# Mutating a minibinder against alpha-acetolactate decarboxylase

The target was alpha-acetolactate decarboxylase from Corynebacterium.

Target sequence: MIQRHTIFQNSLMTALLDGIYDGEMTIGDILSKGNFGLGTFDALDGEMLILDGVCHQLTSDGKARIADLDQRTPFTVVTNFVPRIRVDAPRGMRRAELSEFVDSLEPSRNYFYAVRITGRFAEVVTRTVAKQEKPYRPMSEAVGDDTEHHFTNISGTIGGFRTPSYAKGIGIPGCHVHFLDDAHEKGGHVLDYTIDKAIIELCPGTDMELHLPVTAAFQGGNLSPEDLDEQLHTTEIKD

Starting minibinder: DSDDHGALLKAMWKLMKKLKKEGLWKEYKEAKKYFLAYVRNSNDPDKKDIVEEAKDYWKKLFKKYDN

Predicted starting complex, target first:
């Protein structure tokens, strides 16, 4: 039986796509809402991964640091992770096949899921956007400034959320995940990976608490773009 | 010793996909049922009978499709 579970989200993916990179919430505000999540920082200054109540900033050089609580974020998804499903990952699967495996574990495809995969990876391919300068460009243009990093035989955590397709624009349909190694030194937005030996944990989400910014940028943004599918594809999907 | 559950799960998954690709829908659905029973309960000591039933099913299935 599915238990009620809240996912908190600061802003929208469509806002981020439209170049709304300066938020009103601090990391401290976000951590009061949950202990697990992902997002980004003001000016797209790297990728965010929150694990066990610690917010990590994954910078464009492929390194990681603990974020300051007074830093701001234009987009964050966070929850208090409860591993309702906990299973060993099939060995040697790449991202696309593992995504299919994870889907088979879900009681229903219609829920949101927080996803956490912890263990050893034969390969993890990440991307980390570079810090942007004003005037901000649409995110599809800004990701052209990112750097790919390839990690091999590395232990760590892949974490994020699976968004059902009906919530396109609020989030990114499918699995949107970030990586942080066990040393907390390396990571980024995940493009692909290959499992060596890992554990998959799922936390269904049944309730969404959506925080929409009250800023001039958000009010003036185009959050219903005609080419939404194209922008989502360019921004988050490499293959 | 740490049994390689990941290798076993990969083998199960691979055979399930083969059953689906070959249109063996009755066997696919049954294999998926026991696969999920195994995957969800393999680390729960209170579910040993469910796990053993799933293991028995899969042992027979692997033998049937062993080249």
């Amino acid at each position: 039986m599915i238990q009620r579970h809240t996912i908190f989200q600061n802003s929208l993916m469509t806002a981020l796509l439209d170049g709304i990179y300066d938020g009103e919430m601090t990391i401290g505000d976000i951590l009061s809402k949950g202990n697990f999540g992902l997002g980004t920082f003001d000016a797209l200054d790297g990728e965010m991964l929150i694990l066990d109540g610690v917010c990590h900033q994954l910078t464009s050089d492929g390194k990681a640091r603990i974020a300051d609580l007074d830093q701001r974020t234009p987009f964050t998804v966070v929850t208090n992770f409860v591993p309702r499903i906990r299973v060993d990952a099939p060995r040697g699967m790449r991202r696309a096949e593992l995504s299919e495996f994870v889907d088979s574990l879900e009681p229903s495809r219609n829920y949101f899921y927080a996803v956490r995969i912890t263990g050893r990876f034969a390969e993890v391919v990440t991307r980390t956007v570079a810090k942007q300068e004003k005037p901000y460009r649409p995110m599809s243009e800004a990701v052209g400034d990112d750097t790919e990093h390839h990690f091999t035989n590395i232990s760590g955590t892949i974490g994020g959320f699976r968004t059902p397709s009906y919530a396109k624009g609020i989030g990114i349909p499918g699995c949107h995940v970030h990586f942080l190694d066990d040393a907390h030194e390396k990571g980024g937005h995940v493009l692909d990976y290959t499992i060596d030996k890992a554990i998959i944990e799922l936390c269904p989400g049944t309730d969404m608490e959506l925080h929409l910014p009250v800023t001039a940028a958000f009010q003036g943004g185009n959050l219903s773009p005609e080419d939404l599918d194209e922008q989502l594809h360019t921004t988050e999907i490499k293959d | 010793d740490s049994d390689d559950h990941g290798a076993l799960l990969k083998a199960m998954w691979k055979l399930m996909k083969k059953l689906k690709k070959e249109g063996l829908w009755k066997e696919y659905k049954e294999a998926k049922k026991y696969f999920l029973a195994y995957v969800r309960n393999s680390n729960d000591p209170d579910k040993k009978d469910i796990v053993e039933e799933a293991k028995d099913y899969w042992k027979k299935l692997f033998k049937k499709y062993d080249n």

All structures and binding effects described here were computed, not measured.

## Leu9→Glu

Leu9, in the binder's first helix, rested against the target's Asp88 and Pro90. According to the prediction, glutamate here made the binder worse at holding the target. The variant had no reliable pose, but a negative charge beside Asp88 was plausibly a poor substitute for hydrophobic packing. Leucine stayed.

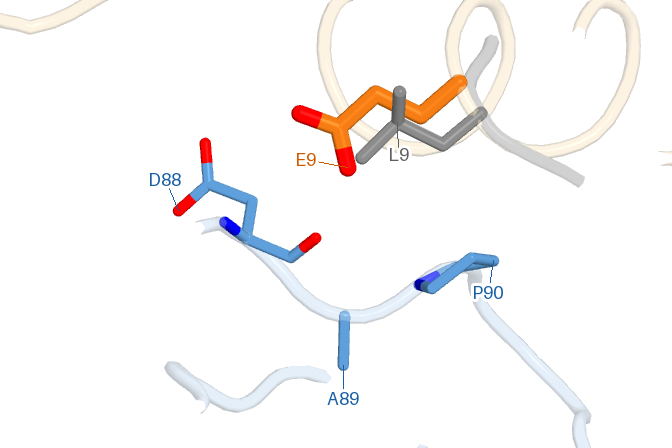
Leu9→Glu near Asp88, Ala89 and Pro90, with the old side chain gray, the new one orange and target residues blue. Throughout, dashed lines are the polar contacts of just the one model drawn; only those that persist from model to model count as bonds in the text.

## His5→Lys

His5, a turn earlier in that helix, lay against the target's Asp88 and hydrogen-bonded to it. Carrying lysine, the modelled complex appeared more stable, and this variant became the baseline.

Lys5 kept the packing without the hydrogen bond, and binder Arg40 lost its bond to the backbone of target Leu105. A positive charge near Asp88 may have outweighed both losses.

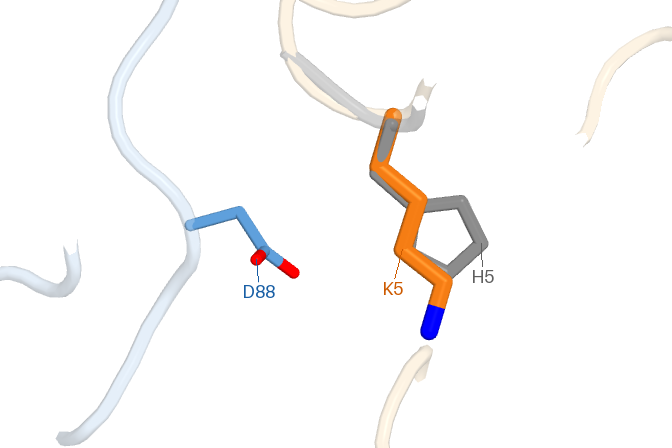
His5→Lys beside the target's Asp88.

## Ser2→Gly

Ser2, in the binder's opening loop, had no lasting target contact in this baseline. Replacing it with glycine brought essentially no change in predicted affinity, so serine stayed. Gly2 found no steady partner either, and binder Trp13 lost its packing against target Glu97 at no apparent cost.

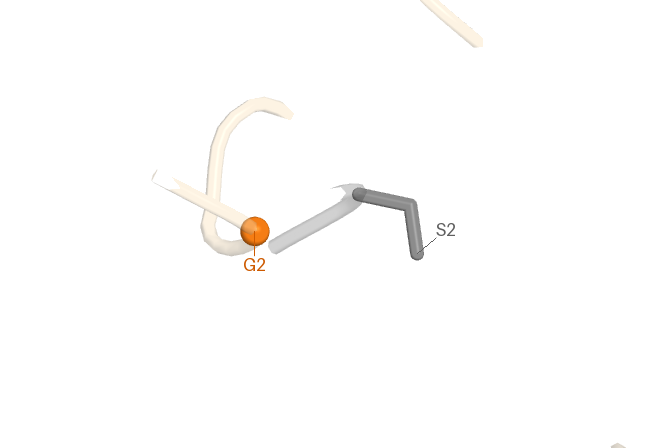
Ser2→Gly, with no target residue close enough to draw.

## Phe35→Leu

Phe35, in the binder's second helix, leaned on the target's Phe101. With leucine there, the binder underperformed the baseline in predicted binding. Leu35 made no consistent contact, suggesting that the smaller side chain could not reach as far as the ring, which was retained.

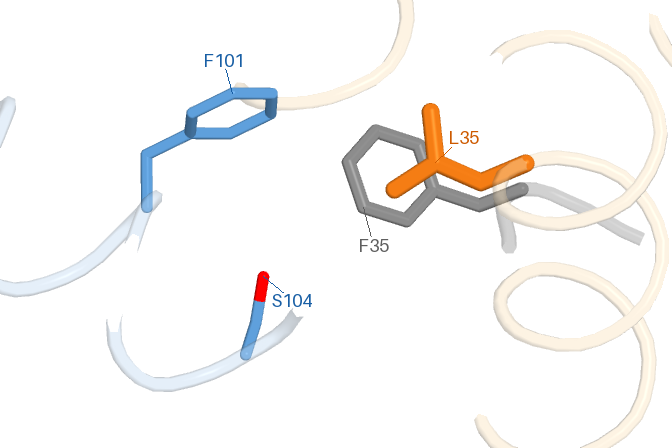
Phe35→Leu with the target's Phe101 and Ser104.

## Asp4→Lys

Asp4, in the opening loop, formed a salt bridge with the target's Arg91. Lysine left the binder's predicted hold far looser and was discarded. No dependable pose emerged, but reversing the charge probably turned attraction to Arg91 into repulsion.

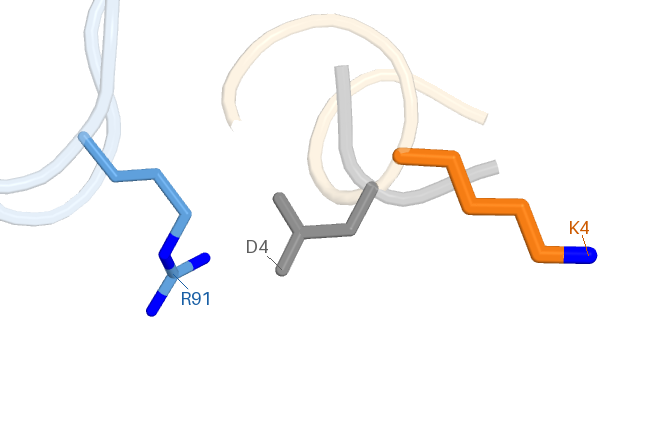
Asp4→Lys near the target's Arg91.

## Lys5→Tyr

The binder's Lys5 sat against the target's Asp88. For predicted binding, tyrosine here was strongly detrimental, and lysine stayed. The variant could not be placed with confidence; perhaps the bulky ring fitted poorly where a slim, flexible side chain had lain.

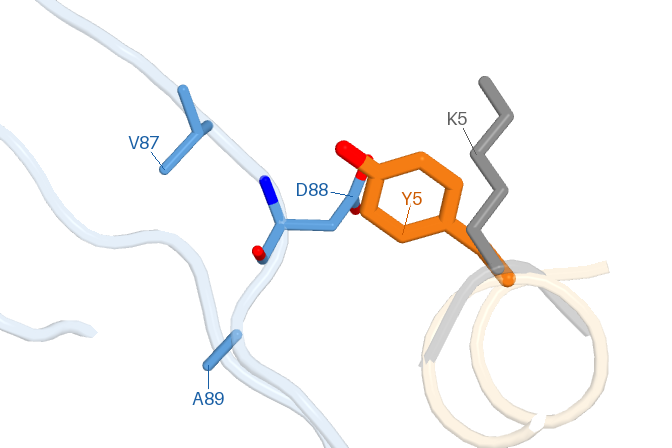
Lys5→Tyr laid onto the earlier design's pose, with target Val87, Asp88 and Ala89.

## Ser2→Gly, Lys5→Gln and Ser42→Val

Of these three binder residues, Ser2 had no steady contact, Lys5 packed against the target's Asp88, and Ser42, in the loop after the second helix, only grazed Asp88. Together, the mutations were predicted to make the binder far better at holding the target, and all three entered the baseline.

Gln5 kept the packing and added a hydrogen bond to Asp88's backbone. Gly2 brushed Asp88, and Val42 brushed target Arg86 and Val87. The pose also shifted: binder Leu9 moved from Asp88 and Pro90 onto the target's Val87 and Phe101, Phe35 gained target Leu105, and Gly6 lost its backbone bond to target Arg91. The new hydrogen bond and more hydrophobic packing could explain the gain, though no single mutation can take the credit.

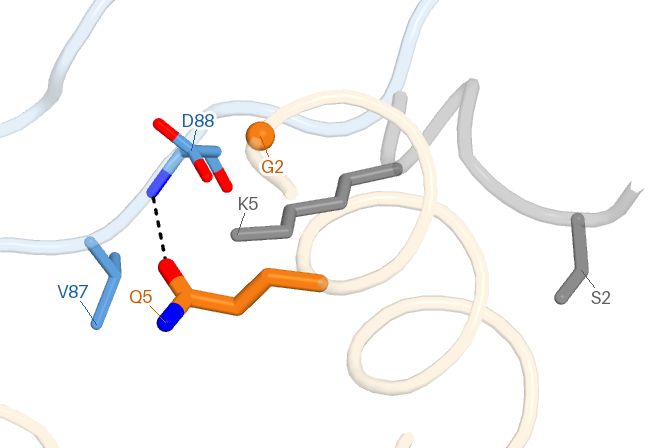
Lys5→Gln and Ser2→Gly with the target's Val87 and Asp88.

## Asp44→Asn

Asp44, a binder loop residue, made no persistent contact with the target. With asparagine there, the computed complex appeared more stable than the baseline, and the mutation was carried forward. Asn44 also lacked a partner, so the contacts did not explain the gain. Shedding a negative charge may have suited this rather acidic target site.

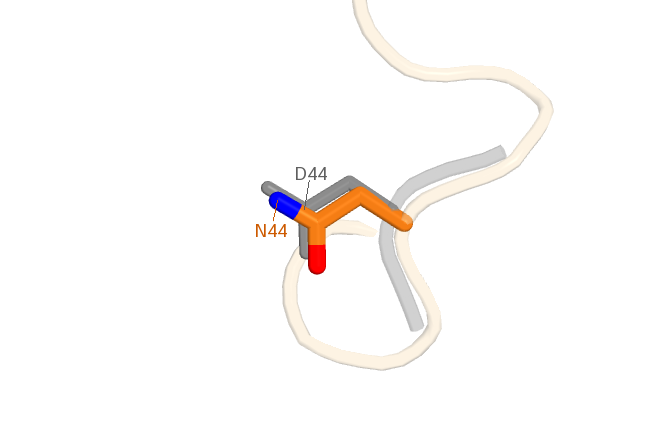
Asp44→Asn, with no target residue within drawing range.

## Asp3→Glu

In this baseline, the opening loop's Asp3 formed a salt bridge with the target's Arg91. The glutamate variant showed a loss in predicted affinity and was dropped. Glu3 had the same charge but no steady contact, so its extra length probably misaligned the pair.

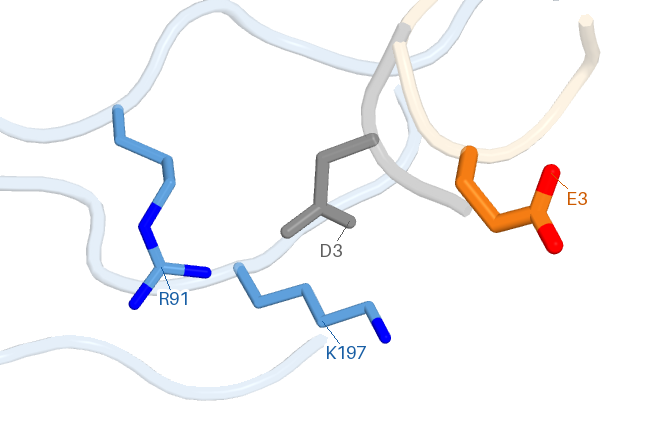
Asp3→Glu with the target's Arg91 and Lys197.

## Lys32→Arg

Lys32, in the second helix, hydrogen-bonded to the backbone of the target's Ser104. The binder carrying arginine outperformed the baseline in predicted binding and replaced it.

Arg32 bonded to the backbones of both Ser104 and Glu106, although binder Leu36 lost its packing against target Leu105. Arginine's broad guanidinium group can donate hydrogen bonds in several directions, which likely suited the carbonyls exposed where this target helix ends.

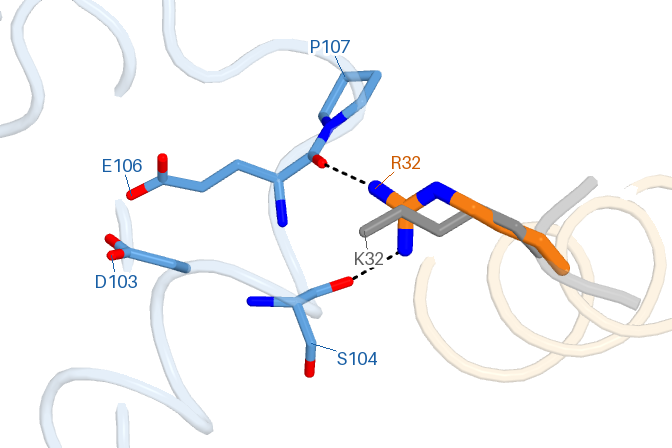
Lys32→Arg with the target's Asp103, Ser104, Glu106 and Pro107.

## Leu9→Phe

The binder's Leu9 now nestled against the target's Val87 and Phe101. Phenylalanine left the modelled hold much looser, so leucine remained. The variant gave no trustworthy pose. The ring was still hydrophobic, but may have been too large and rigid for the space.

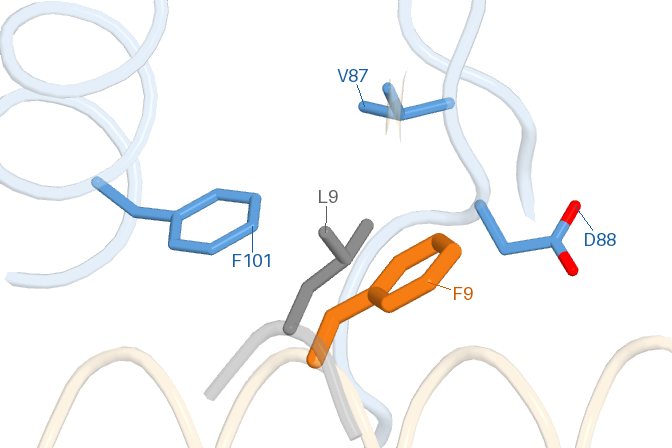
Leu9→Phe with the target's Val87, Asp88 and Phe101.

## Trp13→Arg, Leu36→Tyr and Arg40→Asn

Trp13, in the first helix, spread across the target's Met93, Glu97, Glu100 and Phe101. In the second helix, Leu36 skimmed target Ser104 through Pro107, and Arg40 just reached target Met1. For computed binding, the three mutations together were severely detrimental, and none was kept.

No reliable pose remained. Losing tryptophan's broad packing surface was a likely cause, but its effect could not be separated from the other two changes.

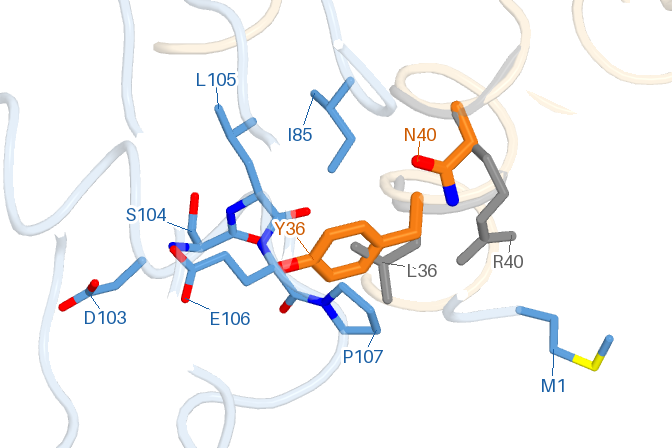
Leu36→Tyr and Arg40→Asn laid onto the earlier design's pose, with target Met1, Ile85 and Asp103 through Pro107.

## Gly2→Ser

The binder's Gly2 lightly touched the target's Asp88. According to the prediction, restoring serine made the binder about as good at holding the target, and glycine stayed. Ser2 had no lasting contact. With the swap neutral in both directions, the earlier three-mutation gain probably came from Gln5, Val42 or both.

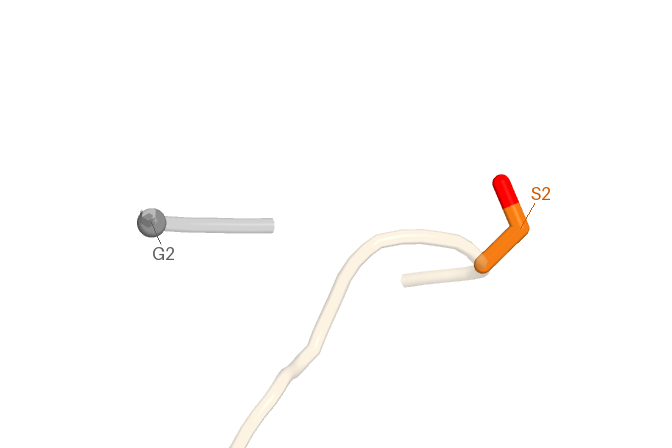
Gly2→Ser, with the old binder laid onto the new pose and no target residue near enough to draw.

## Arg32→Val

The binder's Arg32 bridged the backbones of target Ser104 and Glu106. Carrying valine instead, the modelled complex appeared far less stable, and arginine was retained.

Val32 made no steady contact. Elsewhere, binder Asp3 gained a salt bridge to Arg91, while Leu36 and Arg40 packed against target Leu105 and Pro107, respectively. These apparently could not replace the hydrogen bonds that a short, nonpolar side chain cannot make.

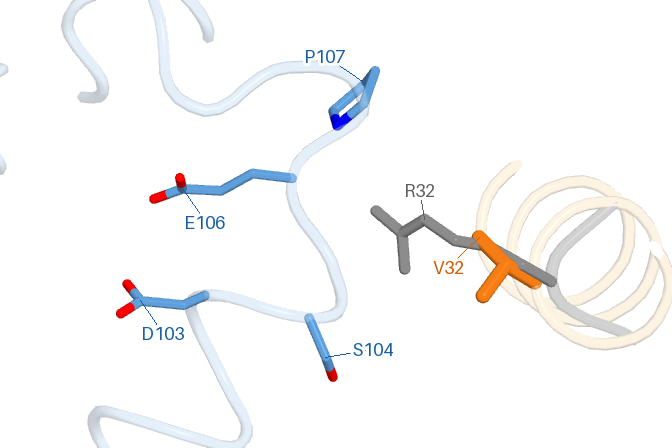
Arg32→Val with the target's Asp103, Ser104, Glu106 and Pro107.

## Lys10→Val

Lys10, in the first helix, lay along the target's Pro90 and Met93. The valine variant showed a large loss in predicted affinity and was set aside. Val10 reached only Pro90, though binder Arg40 gained a hydrogen bond to the backbone of target Met1. Lysine's long hydrocarbon stem probably mattered for packing, and valine is also less comfortable in helices.

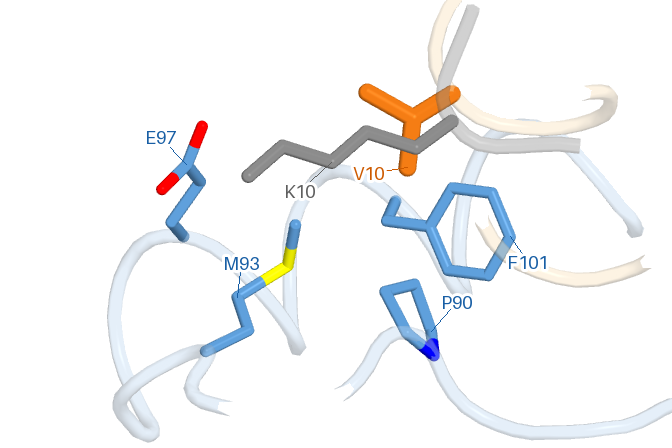
Lys10→Val with the target's Pro90, Met93, Glu97 and Phe101.

## Leu9→Pro

The binder's Leu9 still touched target Val87 and Phe101. Proline left the expected hold far looser than the baseline's and was rejected. There was no convincing pose to inspect, but proline lacks a backbone amide hydrogen and probably disrupted the first helix while also removing leucine's packing.

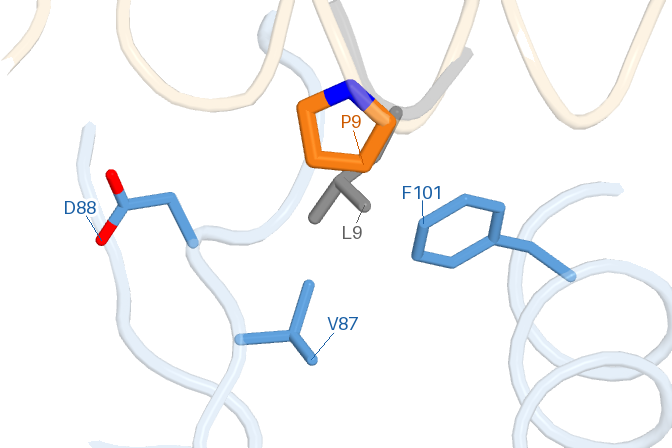
Leu9→Pro with the target's Val87, Asp88 and Phe101.

## Val39→Ile

Val39, in the second helix, fitted against the target's Ile85 and Leu105. Isoleucine was predicted to be highly detrimental to binding, so valine stayed.

Ile39 kept both partners and added target Val87, while binder Phe35 lost its packing against target Ser104. The extra bulk may have wedged the surfaces apart, although these contacts hardly explained so large a loss.

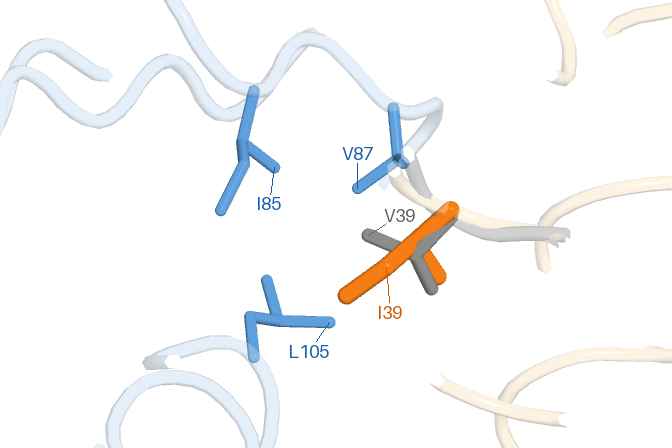
Val39→Ile with the target's Ile85, Val87 and Leu105.

## The final design

The best design combined Ser2→Gly, His5→Gln (by way of lysine), Lys32→Arg, Ser42→Val and Asp44→Asn. It was predicted to bind far better than the starting design, with a confidently modelled interface.

Final sequence: DGDDQGALLKAMWKLMKKLKKEGLWKEYKEARKYFLAYVRNVNNPDKKDIVEEAKDYWKKLFKKYDN

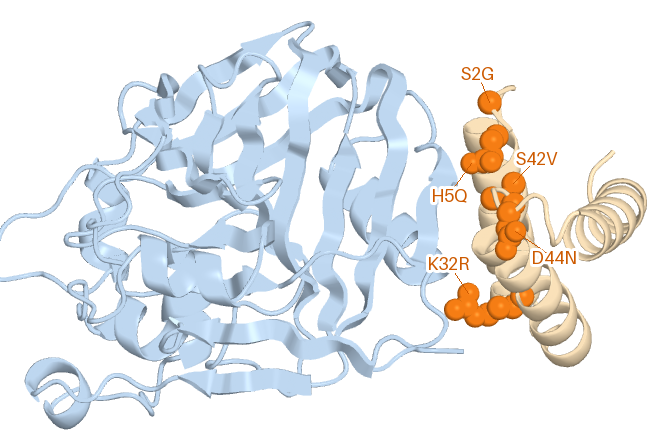
The final complex, with the target pale blue, the binder pale orange and side chains that differ from the start as orange spheres.

## What this target wants from a binder

The predictions favored a closely fitted hydrophobic center. On the binder's first helix, Leu9 met target Val87 and Phe101, Lys10's long stem covered Pro90 and Met93, and Trp13's broad ring spanned Met93, Glu97, Glu100 and Phe101. On the second, aromatic Phe35 met target Ser104 and Leu105, and compact Val39 met Ile85 and Leu105.

Around that center, the favored design hydrogen-bonded to the target's backbone: Gln5 to Asp88, Arg32 to Ser104 and Glu106, and Asn43 to Arg86. Binder Lys17 added a salt bridge to Glu100, though neither it nor Asn43 was varied. The predictions also preferred aspartates at binder positions 3 and 4, near target Arg91, and neutral asparagine at 44, while position 2 accepted serine or glycine.

They argued against an acid, an aromatic ring or proline at position 9, tyrosine at 5, a positive charge at 4, shorter side chains at 10, 32 and 35, and even one extra carbon at 3 or 39.